The target is a DUF4176 domain-containing protein from Bacilli, possibly a single domain of it: MLPIGSVVYLKEGNQKLMILNRAPLLTVNGMQKYVDYSACEFPKGLVPEEVYYFNEEDIDKVIYMGLQDEDEKRFEELYNVWRKENETRIPQAKIVKNSSGNIELQ

The starting binder was a nanobody, numbered here sequentially along its chain: EVQLQASGGGLVQAGGSLRLSCAASGSISAIQTMAWYRQSPGKERELVAKSDFGGTSYADSVKGRFTISNDAAKNTVDLQMNSLKPEDTAVYYCNAIVLSPRGRGIEQLNVWGQGTQVTVSS

Backbone model:
């Protein structure tokens, strides 16, 4: 799991993104689901309602690793517990390419 | 590339009804929020009704008279306006927070439609 402040490129993307949140919730087909990360454009920063969402598998390259201190380690531990406890009620949304080549959120 | 098209405005007598409709089109992976706002001359734009995962919410001035509904399969949101009053006269705007593909990620977009005039005469 990447810490907040990490800077990445996505697969098939050319925009640097800086990670803001882990496990943000989205509404997908009337259900609450989570993804691994939300991010803003780097170096632009957060502009309200201009946010990107993706999972670990969608990342092509990590350019910068954010601060990894004891608070970050504790957050990762709590996240792993939360994920196990909630995996049936709040599944992970997946970003997939369908048979037509279009990107879908499932 | 995501667009909202509003329709259904017009002139109606007090006590009457109108149904506004807003259709979202373009590259949409999911819709997070759909809403209707209105703006009367000389006033700030105000939220009228909103629909999201948490349910629906309404401005106090329209509760019990207006109903927001959406159809996720058609990417539309409607506003049923009943028991209309002259003070409901305004330009009504639809708004959506949508998720749109960008590469192997999803981009959040805040999109606004064109206004549609609603005029309620006594």
């Amino acid at each position: 799991m990447l810490p907040i402040g990490s800077v990445v490129y996505l697969k098939e993307g050319n925009q640097k993104l800086m990670i803001l949140n882990r496990a943000p919730l989205l509404t997908v087909n009337g259900m609450q689901k989570y993804v691994d990360y939300s991010a803003c454009e780097f170096p632009k920063g957060l502009v309200p309602e201009e946010v990107y969402y993706f999972n670990e598998e969608d990342i092509d390259k990590v350019i910068y690793m954010g601060l990894q201190d004891e608070d970050e380690k504790r957050f990762e531990e709590l996240y792993n517990v939360w994920r196990k406890e909630n995996e049936t009620r709040i599944p992970q949304a997946k970003i997939v390419k369908n048979s037509s080549g279009n990107i879908e959120l499932q | 590339e995501v667009q909202l098209q509003a329709s259904g405005g017009g002139l109606v007598q007090a006590g009457g009804s109108l149904r506004l409709s807003c259709a979202a089109s373009g590259s949409i992976s999911a819709i997070q929020t759909m809403a209707w706002y209105r703006q009367s001359p000389g006033k700030e734009r105000e939220l009228v009704a909103k629909s999201d995962f948490g349910g629906t919410s309404y401005a106090d001035s329209v509760k019990g008279r207006f109903t927001i509904s959406n159809d996720a399969a058609k990417n539309t949101v409607d506003l049923q306006m009943n028991s209309l009053k002259p003070e409901d006269t305004a330009v009504y705007y639809c708004n959506a927070i949508v998720l749109s593909p960008r590469g192997r990620g999803i981009e959040q977009l805040n999109v606004w439609g064109q206004g549609t005039q609603v005029t309620v005469s006594s």

All structures and outcomes described here are computational predictions rather than measurements, and only experiments could confirm them.

The first design had serine in place of the binder's Ala30 and Arg104, and leucine in place of Glu107. The modelled interface deteriorated. Ser104 kept a backbone hydrogen bond with target Lys11 and traded contact with Glu12 for Asp58. Leu107 spread from target Tyr52 onto Glu50 and Val51, while Ser30 lost alanine's faint contacts. No one swap could be blamed.

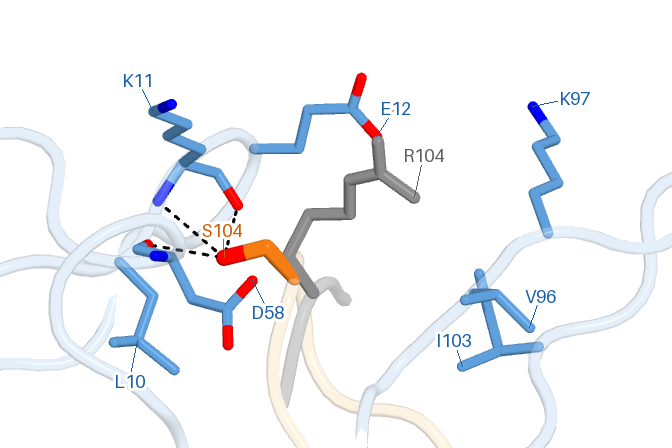
Serine in place of Arg104 near Lys11, Glu12 and Asp58, with the old side chain gray, the new one orange and target residues blue. Only one of the repeated predictions is pictured each time, with dashes for its possible hydrogen bonds; a bond that most other predictions lack is treated as absent in the text.

Tyrosine in place of the binder's Phe53, in CDR2, left predicted binding about the same. The ring still lay against target Thr27, Met31 and Gln32 and also touched Gly30, but the added hydroxyl found no hydrogen-bond partner on the target. The starting sequence remained the working design.

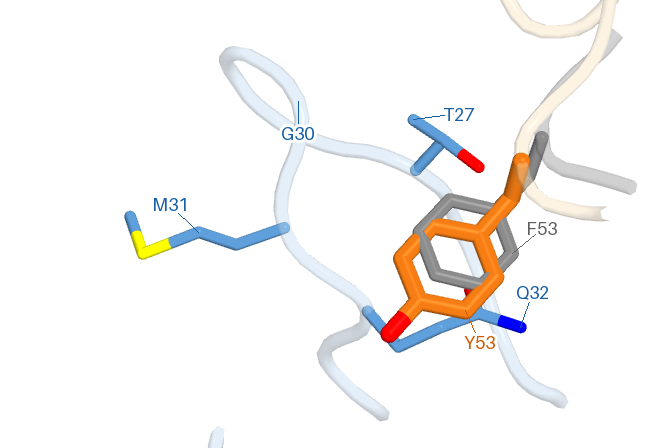
Tyrosine in place of Phe53, beside target Thr27, Gly30, Met31 and Gln32.

With tryptophan in place of Arg102, in the binder's CDR3, predicted binding was stronger. Arginine had hydrogen-bonded to target Tyr52 and rested against it. Tryptophan gave up the bond but covered Leu10, Gln15 and Leu17 as well as Tyr52, suggesting that this largely nonpolar patch suited a broad ring better than a flexible, charged chain. The swap entered the working design.

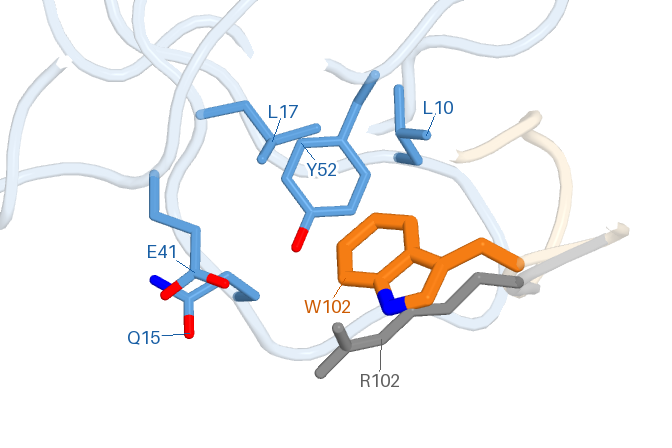
Tryptophan in place of Arg102, among target Leu10, Gln15, Leu17 and Tyr52.

A design with tryptophan in place of Phe53, tyrosine in place of Glu107 and isoleucine in place of Leu109 was disfavored by the calculation. Despite its size, Trp53 lost touch with target Gly30 and Met31. Tyr107 added contact with target Glu50, and position 109 still only grazed Glu49. Poorer ring packing may have contributed, although the swaps were not separated.

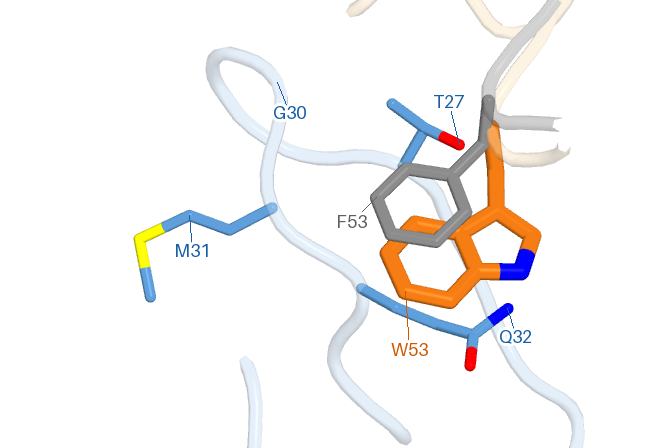
Tryptophan in place of Phe53, with target Thr27, Gly30, Met31 and Gln32.

Leucine in place of the binder's Ile106 improved the modelled interface and was carried forward. Both residues made a backbone hydrogen bond with target Tyr53 and nestled against Ile95 and Leu105, though leucine no longer packed against Tyr53. Elsewhere, binder Ser29 gained a hydrogen bond to the backbone of target Ile103 and Trp102 reached Gly13, while Arg104 lost a bond to the Ile95 backbone. Moving the side-chain branch point may have let the loop settle better while preserving most of its hydrophobic contacts.

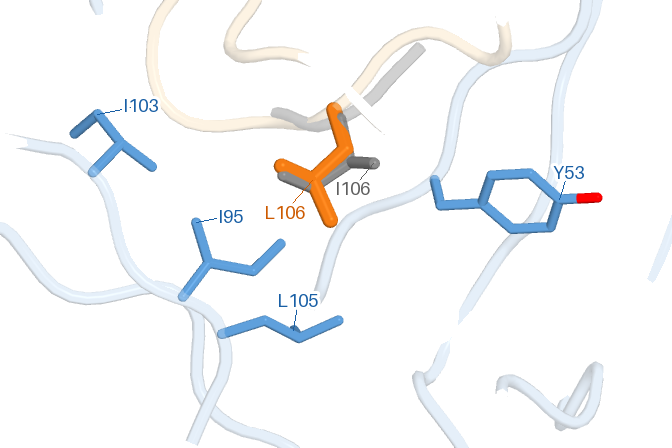
Leucine in place of Ile106, near target Tyr53, Ile95 and Leu105.

Serine in place of the binder's Asn110 made no appreciable difference to predicted binding. The smaller polar residue reproduced both the hydrogen bond and the packing with target Glu49. The working design kept asparagine.

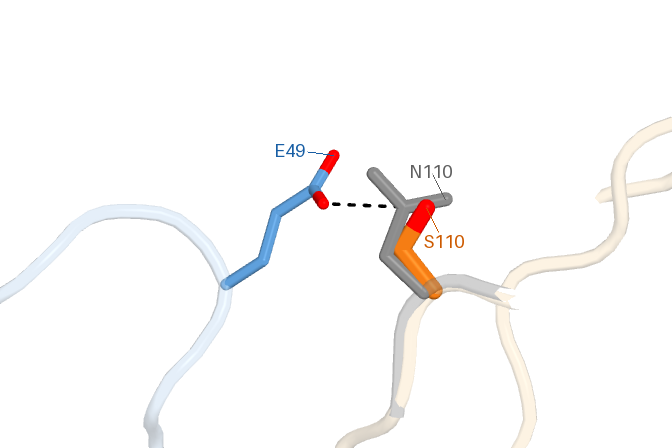
Serine in place of Asn110, next to target Glu49.

The next design combined arginine in place of Trp102, lysine in place of Arg104 and glutamate in place of Gln108, and predicted binding was far weaker. No reliable binding arrangement emerged. The swaps removed the ring covering target Leu10 and Leu17, altered the residue beside Lys11 and Glu12, and charged a side chain that had hydrogen-bonded to Tyr53. Their separate costs were unknown.

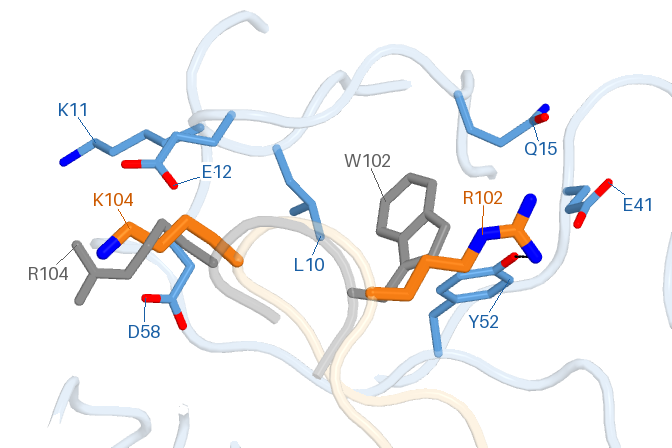
Lysine in place of Arg104 and arginine in place of Trp102, near target Leu10, Lys11, Glu12 and Tyr52.

On its own, serine in place of Arg104 was neither favored nor disfavored by the calculation, and it was not kept. The backbone bond with target Lys11 survived, and further hydrogen bonds to the backbones of Lys11 and Asp58 perhaps offset the lost packing on Glu12. A positive charge was apparently dispensable here.

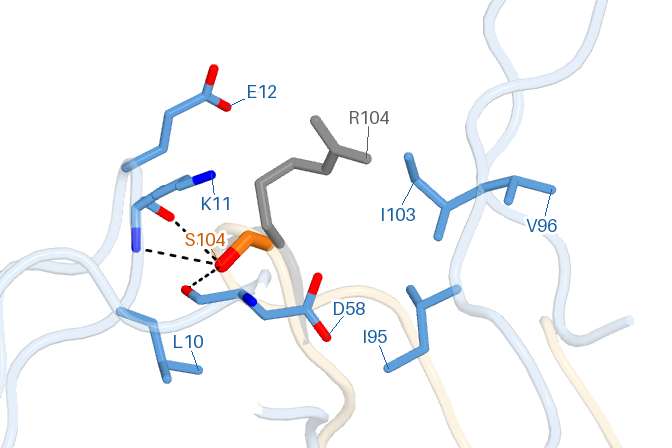
Serine in place of Arg104, with target Lys11, Glu12 and Asp58.

Leucine in place of Arg104 made the modelled interface deteriorate sharply. It retained the backbone bond with target Lys11 and the packing on Lys11 and Glu12, so the contacts did not explain the loss. Possibly these charged surroundings accepted polar arginine or serine more readily than a purely hydrocarbon side chain.

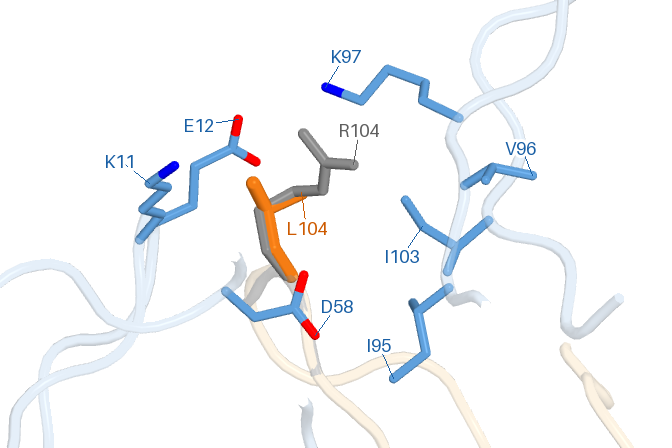
Leucine in place of Arg104, near target Lys11, Glu12, Asp58 and Lys97.

With aspartate in place of Asn110, predicted binding held steady. The hydrogen bond to target Glu49 disappeared and two negative charges came close together, so the lack of a penalty suggested that this contact mattered little. The working design was unchanged.

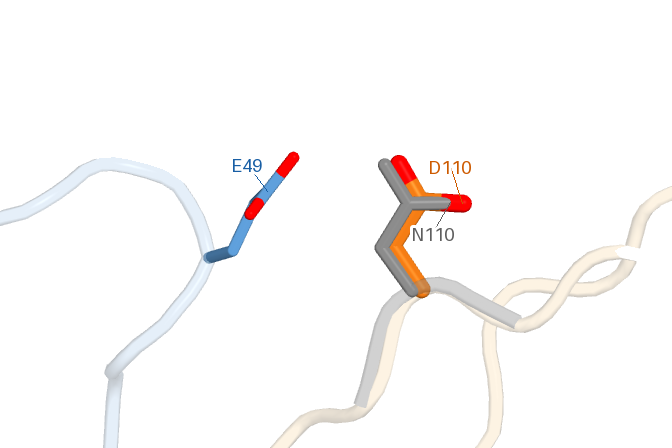
Aspartate in place of Asn110, beside target Glu49.

Phenylalanine in place of the binder's Glu107 left the modelled interface about as good as before. Glutamate had leaned on target Tyr52, and the ring extended this contact to Glu50 and Val51. Covering more surface brought no evident benefit, and glutamate stayed.

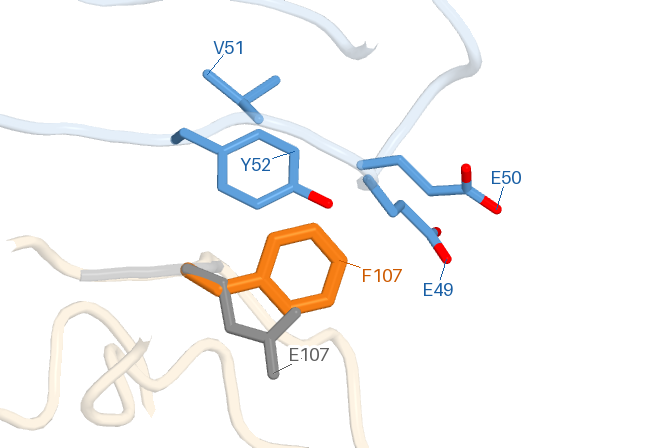
Phenylalanine in place of Glu107, along target Glu50, Val51 and Tyr52.

Isoleucine in place of the binder's Leu99 weakened predicted binding. It still touched target Leu26 and Tyr53, and binder Leu106 gained contact with that tyrosine. However, Arg104 lost its backbone bond with target Lys11, Trp102 left Gly13, and Gln108 stopped packing on Val51. Branching closer to the backbone may have shifted the rest of CDR3.

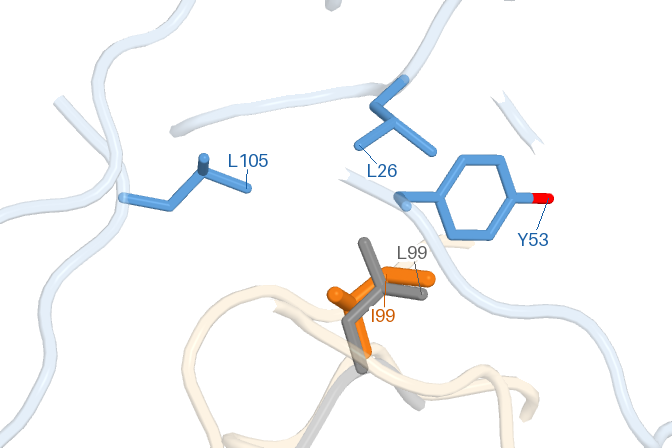
Isoleucine in place of Leu99, by target Leu26 and Tyr53.

A design with isoleucine in place of Ala30, methionine in place of Pro101 and tyrosine in place of Gly103 was strongly disfavored by the calculation. It could not be placed on the target with confidence. Proline had rested on target Ile103, and glycine had skimmed the target's loop from Lys11 to Gly13. Both residues can shape a turn, so replacing them may have disturbed CDR3, but no swap was tested singly.

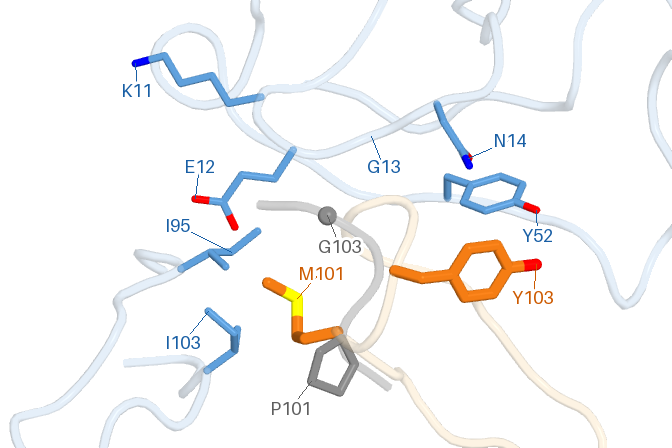
Tyrosine in place of Gly103 and methionine in place of Pro101, laid onto the working design's pose near target Lys11, Glu12, Gly13 and Ile103.

With methionine in place of the binder's Gly105, predicted binding was much weaker, and the position of the nanobody became uncertain. Glycine had lain in light contact with target Leu10, Tyr53, Phe54 and Ile95. Although that setting was hydrophobic, it probably offered little spare room for a side chain.

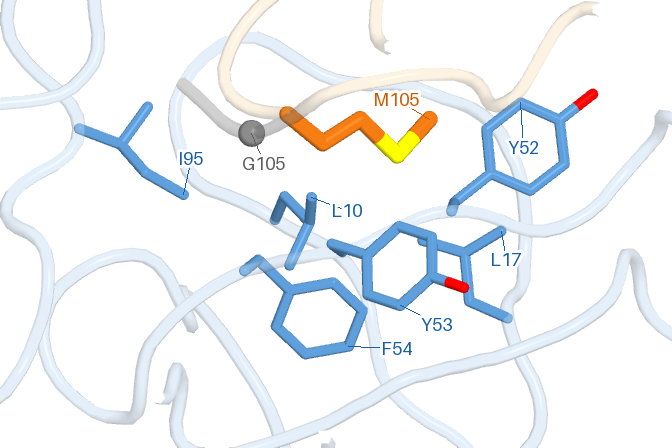
Methionine in place of Gly105, amid target Leu10, Tyr53, Phe54 and Ile95.

Aspartate in place of Leu99 caused a large deterioration in the modelled interface, leaving no dependable pose. Leucine had packed against target Leu26 and Tyr53. A short, charged side chain would be expected to lose that packing and to be costly to shield from water.

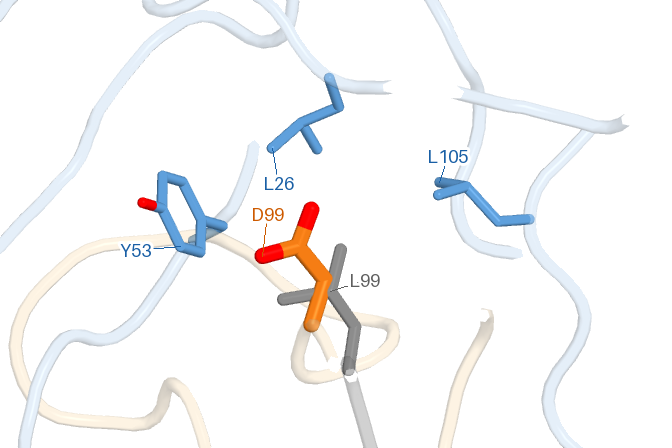
Aspartate in place of Leu99, laid onto the working design's pose beside target Leu26 and Tyr53.

Asparagine in place of Arg104, tyrosine in place of Gly105 and arginine in place of Asn110 were together heavily disfavored by the calculation. With no trustworthy pose, the fate of the contacts with target Lys11, Glu12 and Glu49 was unknown. Crowding at binder position 105 would fit the methionine result, though the other swaps could have contributed.

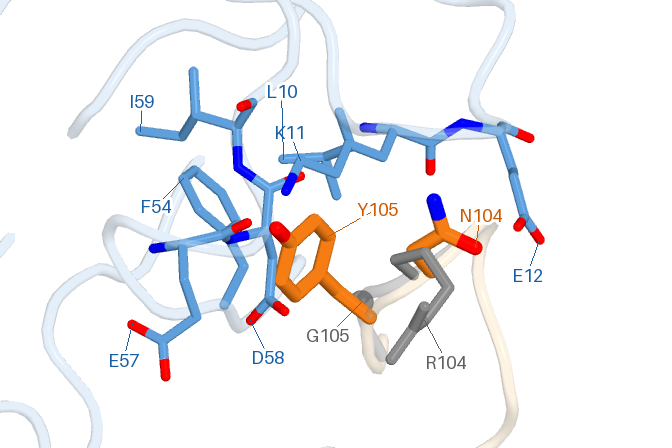
Asparagine in place of Arg104 and tyrosine in place of Gly105, laid onto the working design's pose near target Leu10, Lys11, Glu12 and Phe54.

Another design had alanine in place of Ser29, serine in place of Ala30 and arginine in place of Leu109, and the modelled interface improved. In CDR1, Ala29 gave up the hydrogen bond to the backbone of target Ile103, while Ser30 formed one to the backbone of Thr27. Position 109 made no lasting target contact before or after. Binder Arg104 gained a salt bridge with target Glu12, although it also approached the like-charged Lys97. The gain could not be assigned to one swap, and all three joined the working design.

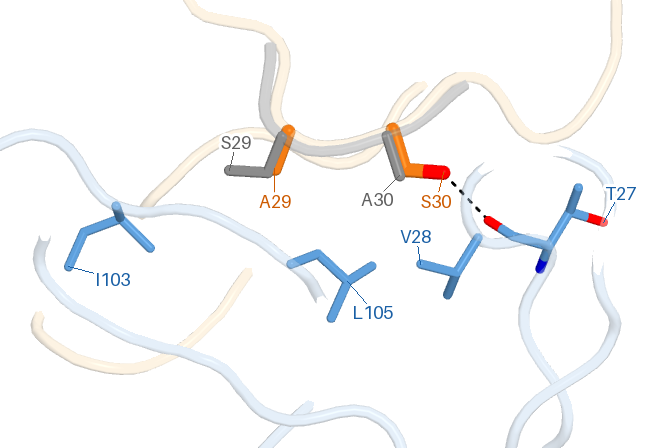
Serine in place of Ala30 and alanine in place of Ser29, near target Thr27, Ile103 and Leu105.

In this new background, methionine in place of Gly105 made predicted binding far weaker. This time a pose was obtained, with methionine against target Leu10, Leu17, Tyr52 and Phe54. Binder Trp102 lost Leu10, Gly13 and Leu17, suggesting that the two side chains competed for one patch. A new salt bridge between binder Arg104 and target Asp58 did not make up the loss.

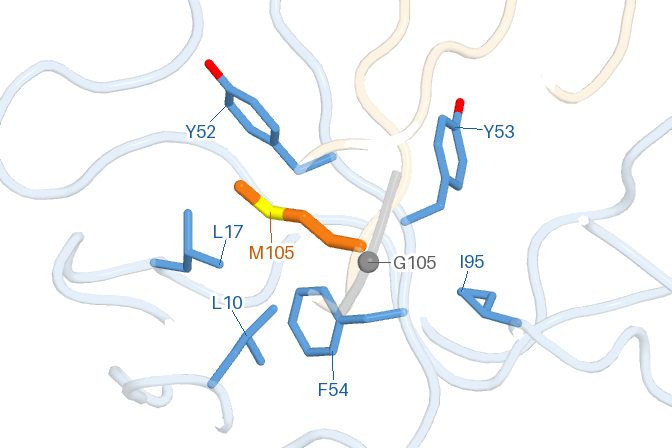
Methionine in place of Gly105, with target Leu10, Leu17, Tyr52 and Phe54.

The combination of tyrosine in place of Leu99, glutamate in place of Leu106 and glutamine in place of Glu107 was strongly disfavored by the calculation and yielded no credible pose. The leucines had covered target Leu26, Tyr53, Ile95 and Leu105, and Glu107 had touched target Tyr52. Extra bulk at 99 and a charge at the hydrophobic 106 site were plausible causes, but neither was isolated.

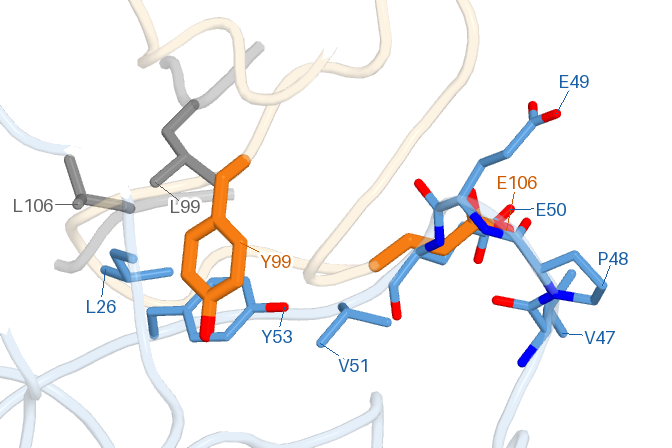
Tyrosine in place of Leu99 and glutamate in place of Leu106, laid onto the working design's pose with target Leu26, Val51 and Tyr53.

The best design overall carried Ala29, Ser30, Trp102, Leu106 and Arg109. Its interface was modelled with confidence, and its predicted binding was far stronger than that of the starting nanobody. Its sequence was: EVQLQASGGGLVQAGGSLRLSCAASGSIASIQTMAWYRQSPGKERELVAKSDFGGTSYADSVKGRFTISNDAAKNTVDLQMNSLKPEDTAVYYCNAIVLSPWGRGLEQRNVWGQGTQVTVSS

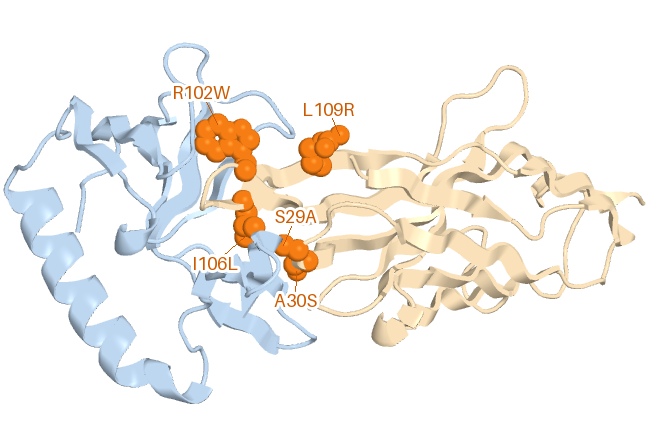
The final complex, with the target pale blue, the binder pale orange and side chains that differ from the start as orange spheres.

For this target, the predictions favored a CDR3 that combined backbone hydrogen bonds with well-fitted hydrophobic side chains. Binder positions 104, 106 and 108 paired with the backbones of target Lys11, Tyr53 and Val51. Tryptophan was preferred at 102, over the target's Leu10, Leu17 and Tyr52. Leucine was favored above isoleucine both at 99, against target Leu26 and Tyr53, and at 106, against Ile95 and Leu105. Binder position 104 accepted polar arginine or serine, and 53 accepted phenylalanine or tyrosine. The binder's Ser30 and Gln32 bonded to the backbone of target Thr27, though their individual worth was untested, while the single swaps at 107 and 110 mattered little.

The calculations argued against a bulky replacement for Gly105, aspartate at 99 and leucine at 104. On less direct evidence, they also favored leaving the binder's Pro101, Gly103 and Gln108 alone and keeping charge away from 106.